Designing an antibody against a Spirosoma DUF4890 domain

How does an antibody grip a helical surface where acids and lysines sit side by side? Burying a charge costs it the water around it, and a side chain that attracts one neighbor may repel the next. That is the problem posed by our target, a DUF4890 domain-containing protein from Spirosoma. Nothing here has been assayed: the structures and all changes in binding come from a model.

Target: MGRHRGMQPYQAADPTTRAQRMTDQMAKQLSLDEATSKKVYDLTLARAQKVDAIQKGTDDNKAKNQALKANADEFKSKLKGILTPDQFTKFESMRGRMGRGRGNSGPDGDKDSKDQK

Starting antibody Fv: VH: EVQLQESGPSLVKPSQTLSLTCSVTGDSVTSGFWSWIRKFPGNKLEYMGYINRSGSTYYHPSLKSRISITRDTSKNQYYLQLNSVTTEDTATYYCASLFKDVWGAGTTVTVSS VL: DIVLTQSPATLSVTPGDSVSLSCRASQSVNNYLHWYQQKSHESPRLLIKYATTLMSGIPSRFSGSGSGTDFTLSINSVETEDFGMYFCQQSNSSPSTFGGGTKLEIK

Co-folded model of the target and the binder:
Amino acid sequence: MGRHRGMQPYQAADPTTRAQRMTDQMAKQLSLDEATSKKVYDLTLARAQKVDAIQKGTDDNKAKNQALKANADEFKSKLKGILTPDQFTKFESMRGRMGRGRGNSGPDGDKDSKDQK
Amino acid sequence: EVQLQESGPSLVKPSQTLSLTCSVTGDSVTSGFWSWIRKFPGNKLEYMGYINRSGSTYYHPSLKSRISITRDTSKNQYYLQLNSVTTEDTATYYCASLFKDVWGAGTTVTVSS
Amino acid sequence: DIVLTQSPATLSVTPGDSVSLSCRASQSVNNYLHWYQQKSHESPRLLIKYATTLMSGIPSRFSGSGSGTDFTLSINSVETEDFGMYFCQQSNSSPSTFGGGTKLEIK
Repeated sequence: MGRHRGMQPYQAADPTTRAQRMTDQMAKQLSLDEATSKKVYDLTLARAQKVDAIQKGTDDNKAKNQALKANADEFKSKLKGILTPDQFTKFESMRGRMGRGRGNSGPDGDKDSKDQK
Repeated sequence: EVQLQESGPSLVKPSQTLSLTCSVTGDSVTSGFWSWIRKFPGNKLEYMGYINRSGSTYYHPSLKSRISITRDTSKNQYYLQLNSVTTEDTATYYCASLFKDVWGAGTTVTVSS
Repeated sequence: DIVLTQSPATLSVTPGDSVSLSCRASQSVNNYLHWYQQKSHESPRLLIKYATTLMSGIPSRFSGSGSGTDFTLSINSVETEDFGMYFCQQSNSSPSTFGGGTKLEIK
């Protein structure tokens, strides 16, 4: 049966919608100007597209989880280069609270890099 | 296609509030980032701020004490208010979306006694 | 704020000439440099984004090059419709800033 727990968490909105939502949240939370918001959007879109590609691939779950983690780490590294140090610190604080409050259901690009709700 | 059109007074007296309207057609004023940009005499361009999808705003730090950007979703318009203007605020004002690569034609505002 | 210095301020040419417009940034903007054209009484028109990417509908005689601090907009065989102002814009660092412009005019 497999449909019950975690079997199909990836009925997410298309990558563009997911990137738009995350960008809007970050722009609000971090007071981003439009130019920085555009950079965040491009980066978030690329991440979301890669999530979809990994999830649709034929690798086993262990390999998929490793690839998803690598994608998330790359996103964080690139984001650090885009944000000011204060903005990045605030970003990490937001992720800690959101991650703790949501539980774990696998990464998804349309909401704060953790999962779709 | 998305089109933007500025409207408002062409002359404002010092110490008054400059109020401009941007009318958006071909897209919703709630669909993205909607900005004000101005060009001073001498061709210097300044990004002033935006209102985005959720209604959140960003303002250039040098303007933050005097600027307000708002919208009316029923009219599909967004607005600029710039308080306590001086002659240094004389410029051509554009509404724009850099995300969508669209600009209005601009409206020239002179601040003079 | 990142200062973008455009040169020359004015460039006088005859239709058919090939030209290069310079934009220099006070610090690296990576590839987050964009080129606009603005003719009298018109809105700015985006020509090139991310230093080298030609926008849809823009003639192939326009091209962009560079990265970091030094950028060039090239027009191969200028046409009469190309005369006007050209601005660069950086979107690497807040706030986004614009260059002072280069006026391309008929000789």

Antibody residues carry HC or LC, for heavy or light chain, and are numbered sequentially along each chain. Residues without a prefix belong to the target. At the start, HC S35 and HC Y47 hydrogen-bond to E34, HC R53 pairs with D24, and the light chain reaches D33, K39 and D42. Each design is built on the current lead and compared with it.

1. With HC S97F + LC S94N, predicted binding is weaker. HC S97 only grazes E34, while LC S94, in CDR-L3, hydrogen-bonds to D33 and T36. The model cannot place the variant reliably, so crowding by either larger residue is just a possibility.

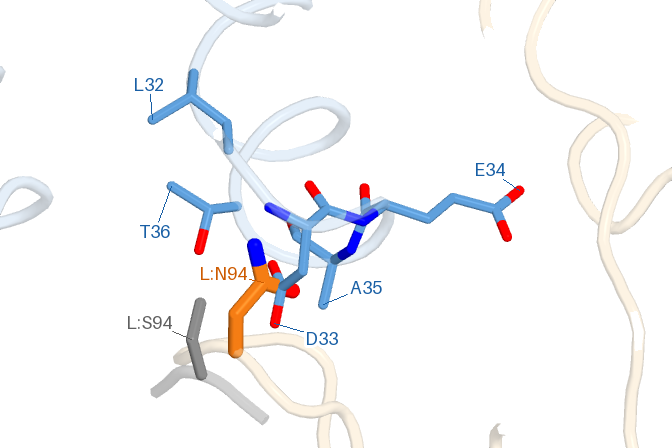
LC S94N overlaid on the earlier pose near D33 and T36, with the old side chain gray, the new one orange and target residues blue. Dashes in these pictures mark polar contacts in a single prediction; the text counts only contacts that most of the models share.

2. HC S56R + LC S94K is expected to reduce affinity. Arginine replaces a serine lying against K28, which may invite repulsion. Lysine could in principle pair with D33, but no dependable pose emerges to support that.

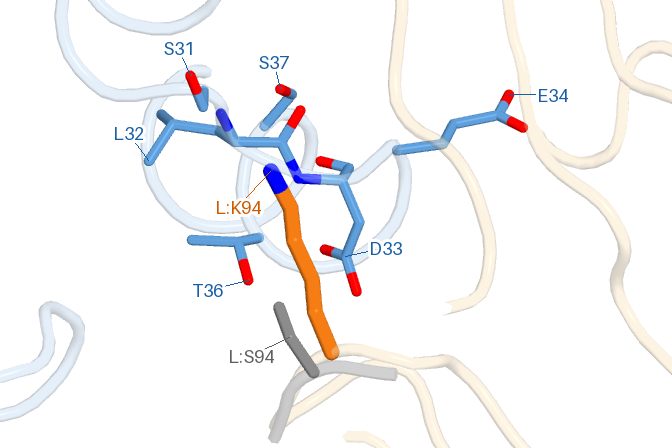
LC S94K overlaid on the earlier pose near D33 and T36.

3. Predicted affinity falls with LC S94N + LC S96M. Both serines face D33, the first bonding to it and the second only brushing it. The new pose is uncertain; perhaps this corner has little spare room.

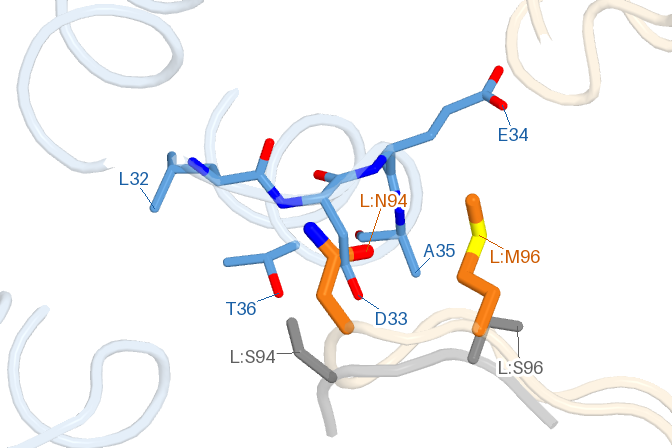
LC S94N + LC S96M overlaid on the earlier pose near D33, A35 and T36.

4. HC F99M + LC N30G + LC S91G is expected to enhance affinity greatly, and becomes the current lead. In CDR-H3, methionine keeps phenylalanine's contacts with S37, K38 and Y41 but gives up E34. LC G91 eases away from A35, and LC position 30 stays out of steady contact. Elsewhere, HC S31 gains a hydrogen bond to D24 while HC Y50 loses one to L32. A flexible methionine and a smaller CDR-L3 residue may let the antibody settle better, though their shares cannot be separated.

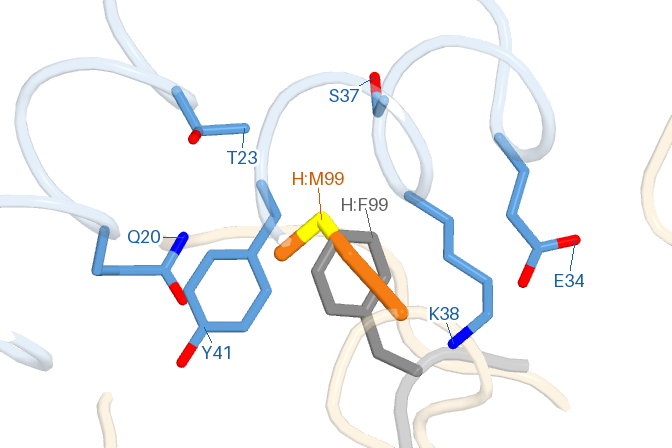
HC F99M beside E34, S37, K38 and Y41.

5. Predicted binding is much weaker for HC K100T + LC K49Y + LC S94K. The variant has no reliable pose. In the lead, HC K100 bonds to Q20 and rests on Y41, framework LC K49 forms a salt bridge with D42, and LC S94 bonds to the A35 backbone. Disturbing these together plausibly costs too much.

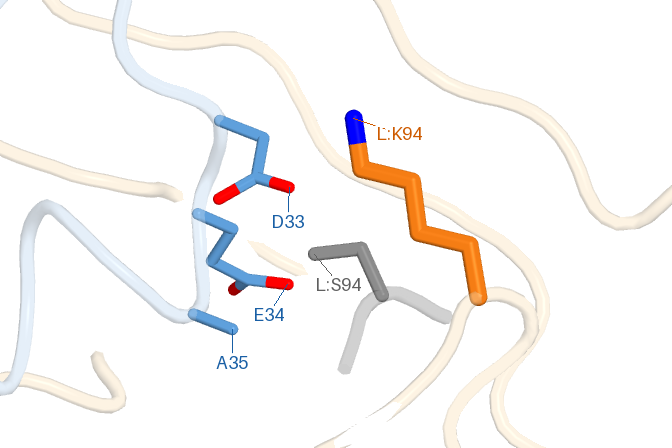
LC S94K overlaid on the earlier pose near D33, E34 and A35.

6. HC G32T + HC R53W + LC S93M is predicted to be deleterious. Tryptophan spreads over Q20, T23, D24 and Y41, but the antibody shifts, and HC positions 31 and 32 lose their hydrogen bonds to D24. LC M93 remains marginal. The added surface apparently does not repay the lost CDR-H1 bonds.

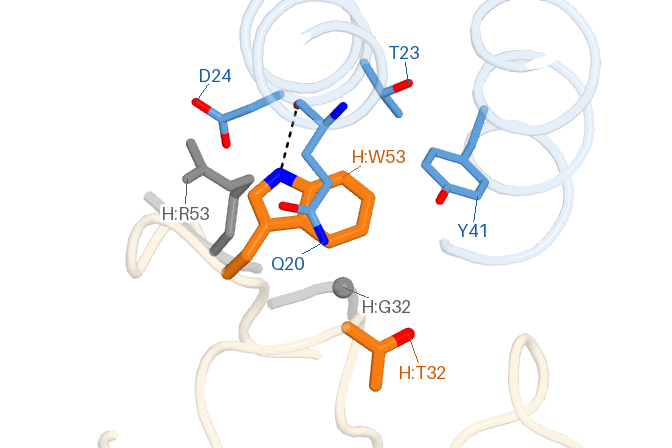
HC R53W + HC G32T near Q20, T23, D24 and Y41, with the old binder overlaid on the new pose.

7. With HC N52D + HC R53Q, predicted affinity rises, and this becomes the current lead. In CDR-H2, arginine lies against D24 but also near the positive K28. Glutamine keeps the D24 contact without that repulsion, and HC F33 regains a contact with A27. HC D52 has no steady partner. Charge relief is a likely contributor, although design 6 shows that losing the arginine guarantees nothing.

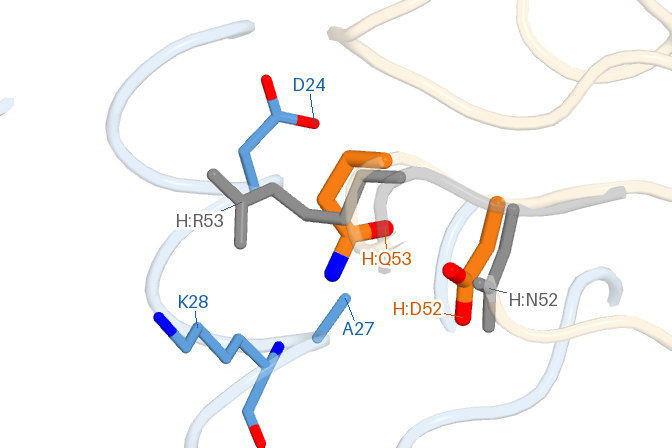
HC R53Q + HC N52D beside D24, A27 and K28.

8. HC G32N + HC F33I + HC S54D is expected to reduce affinity sharply. The HC G32 backbone bonds to D24, and the HC F33 ring spans A27, D33, E34 and S37, a reach isoleucine probably cannot match. Aspartate might suit nearby K28, but the model finds no convincing arrangement.

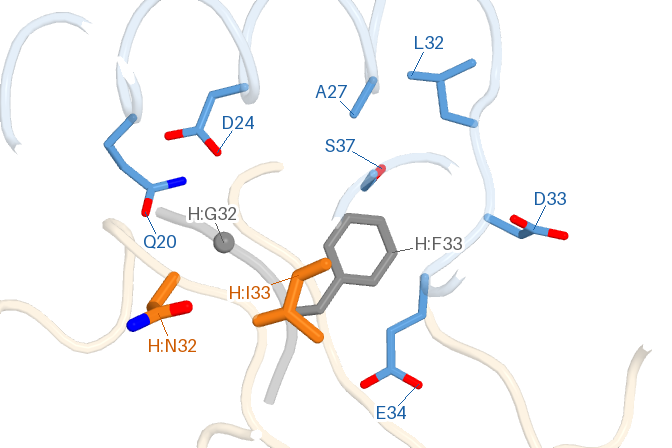
HC F33I + HC G32N overlaid on the earlier pose near D24, A27, E34 and S37.

9. For HC S54E + HC L98N + LC S94Y, predicted affinity drops steeply. HC S54 scarcely meets K28, but HC L98 covers E34 and LC S94 fits against D33 and A35. With the pose unresolved, we can only suspect the lost nonpolar cover or tyrosine's bulk.

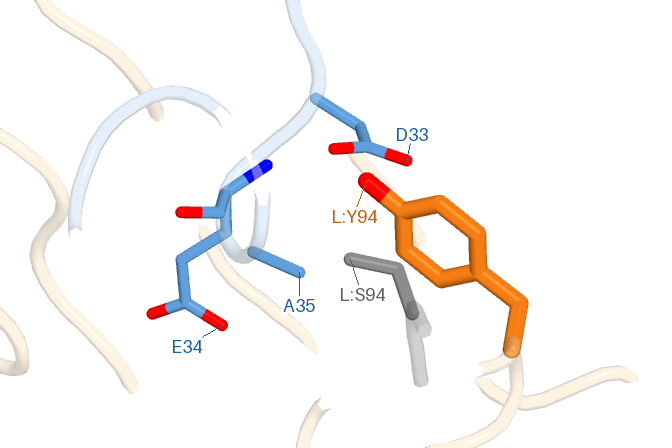
LC S94Y overlaid on the earlier pose near D33, E34 and A35.

10. HC S31D + HC Y50M is predicted to be strongly deleterious. Aspartate puts a negative charge where serine hydrogen-bonds to D24, and methionine removes a ring lying against E34. Either could be responsible, and the variant cannot be placed with confidence.

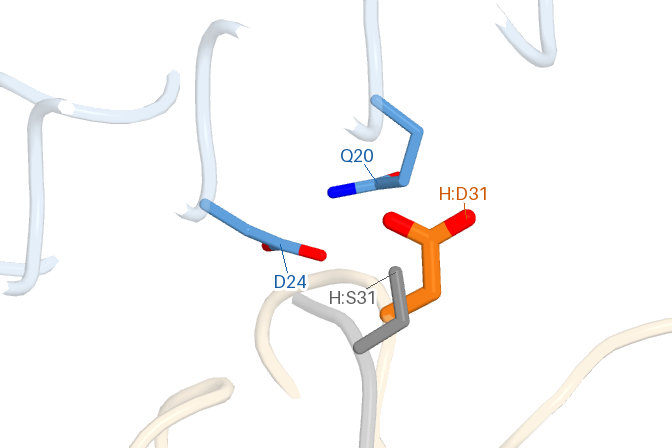
HC S31D overlaid on the earlier pose near Q20 and D24.

11. Predicted binding is weaker with HC D101K + LC H34F + LC G91N. The charge reversal trades a salt bridge with K38 for one with D42 and leaves lysine close to K38. LC K49 loses its own D42 bridge, and HC L98 its backbone bond to K38. LC N91 gains a bond to the A35 backbone, while LC F34 only skims K38. The new bonds seem not to make up for the old.

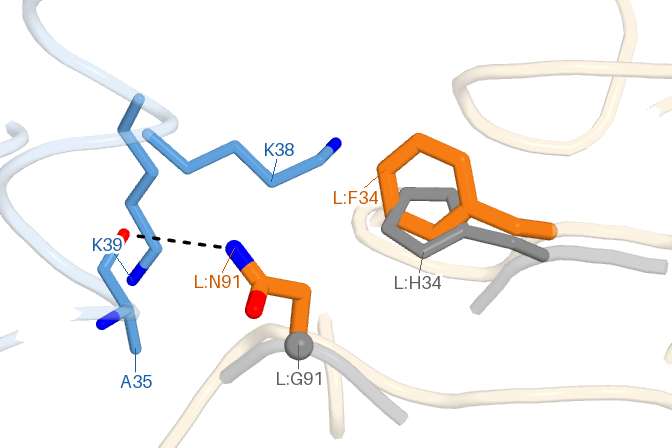
LC G91N + LC H34F beside A35, K38 and K39.

12. HC Q53Y + LC S94D is expected to reduce affinity substantially. A bulky ring replaces the glutamine against D24, and an acid replaces the serine against D33. Repulsion from D33 is a reasonable guess, but there is no trustworthy pose to inspect.

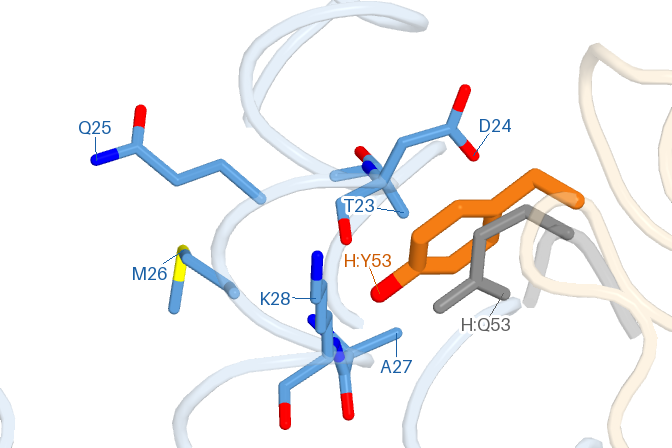
HC Q53Y overlaid on the earlier pose near D24, A27 and K28.

13. With HC Q53Y + HC M99F + LC S94D, predicted affinity falls a long way. The antibody moves: HC Y53 leaves D24 for F75, HC F99 leaves S37 and Y41 for Q29, and LC D94 pairs with R97. Since the previous design also suffers without it, the phenylalanine cannot be singled out.

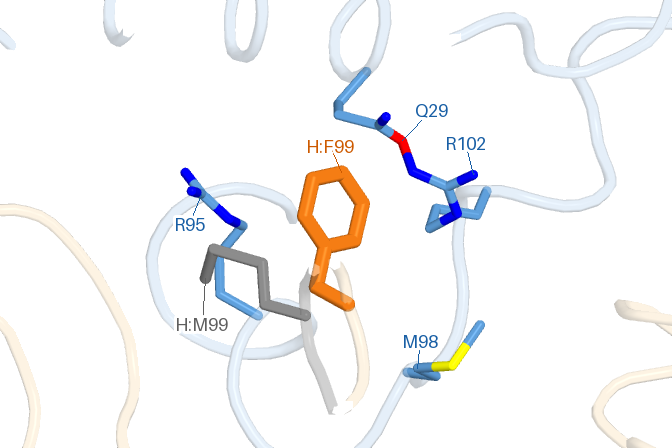
HC M99F near Q29, R95, M98 and R102, with the old binder overlaid on the new pose.

14. HC D27N + LC S94T + LC S96A is predicted to be beneficial, and takes over as the current lead. Threonine keeps serine's bond to the A35 backbone and adds one to D33. HC position 27 still only grazes Q20, and LC position 96 has no steady contact. The small hydroxyl side chain is the most visible explanation, though it is not tested alone.

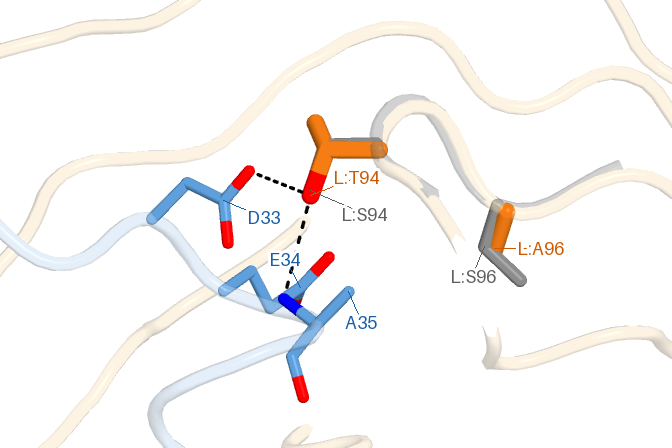
LC S94T + LC S96A beside D33, E34 and A35.

15. HC S54V + HC L98I is predicted to be neutral, so the current lead stands. Isoleucine preserves leucine's contact with E34 and backbone bond to K38. Valine leans on K28 and HC Q53 gains a bond to the D24 backbone, with no evident net benefit.

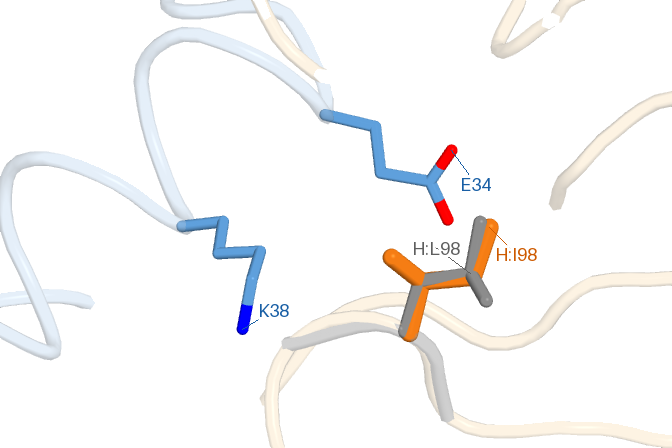
HC L98I beside E34 and K38.

16. Predicted binding is far weaker for HC S31K + HC Q53F + LC N92I. HC positions 31 and 53 lose D24, and LC position 92 loses K39. The antibody adopts a different pose, with HC F53 against K80 and F88. Lysine looks attractive opposite D24, but that pair does not form.

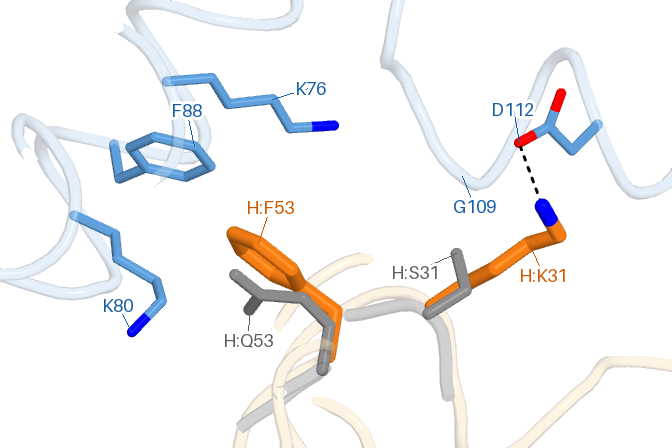
HC Q53F + HC S31K near K80, F88 and G109, with the old binder overlaid on the new pose.

Design 14 is the overall best, with a confidently modelled interface and much stronger predicted binding than the start. It carries HC D27N + N52D + R53Q + F99M and LC N30G + S91G + S94T + S96A.

Final design: VH: EVQLQESGPSLVKPSQTLSLTCSVTGNSVTSGFWSWIRKFPGNKLEYMGYIDQSGSTYYHPSLKSRISITRDTSKNQYYLQLNSVTTEDTATYYCASLMKDVWGAGTTVTVSS VL: DIVLTQSPATLSVTPGDSVSLSCRASQSVGNYLHWYQQKSHESPRLLIKYATTLMSGIPSRFSGSGSGTDFTLSINSVETEDFGMYFCQQGNSTPATFGGGTKLEIK

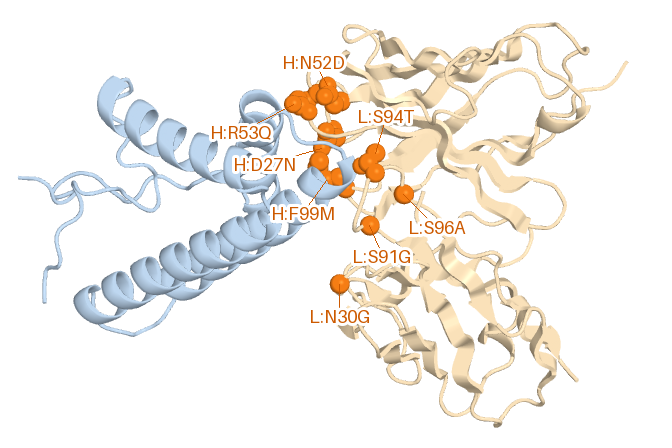
The final complex, with the target pale blue, the antibody pale orange and side chains that differ from the start as orange spheres.

So what does this target want? The predictions favor neutral hydrogen-bonding partners for D24, D33 and E34. HC S31 and the HC G32 backbone hold D24, with uncharged HC Q53 alongside. HC S35 and HC Y47 bond to E34, covered by aromatic HC F33 and HC Y50 and by leucine or isoleucine at HC 98. A small hydroxyl side chain at LC 94 serves D33 and A35.

Further along, they favor flexible HC M99 against S37 and Y41, HC K100 reaching Q20, and salt bridges from HC D101 to K38 and LC K49 to D42. They disfavor designs with aromatic rings at HC 53, larger or charged residues at LC 94, changes to HC 31 through 33, or a reversed charge at HC 101. Because the mutations come in groups, these preferences are inferences about combinations.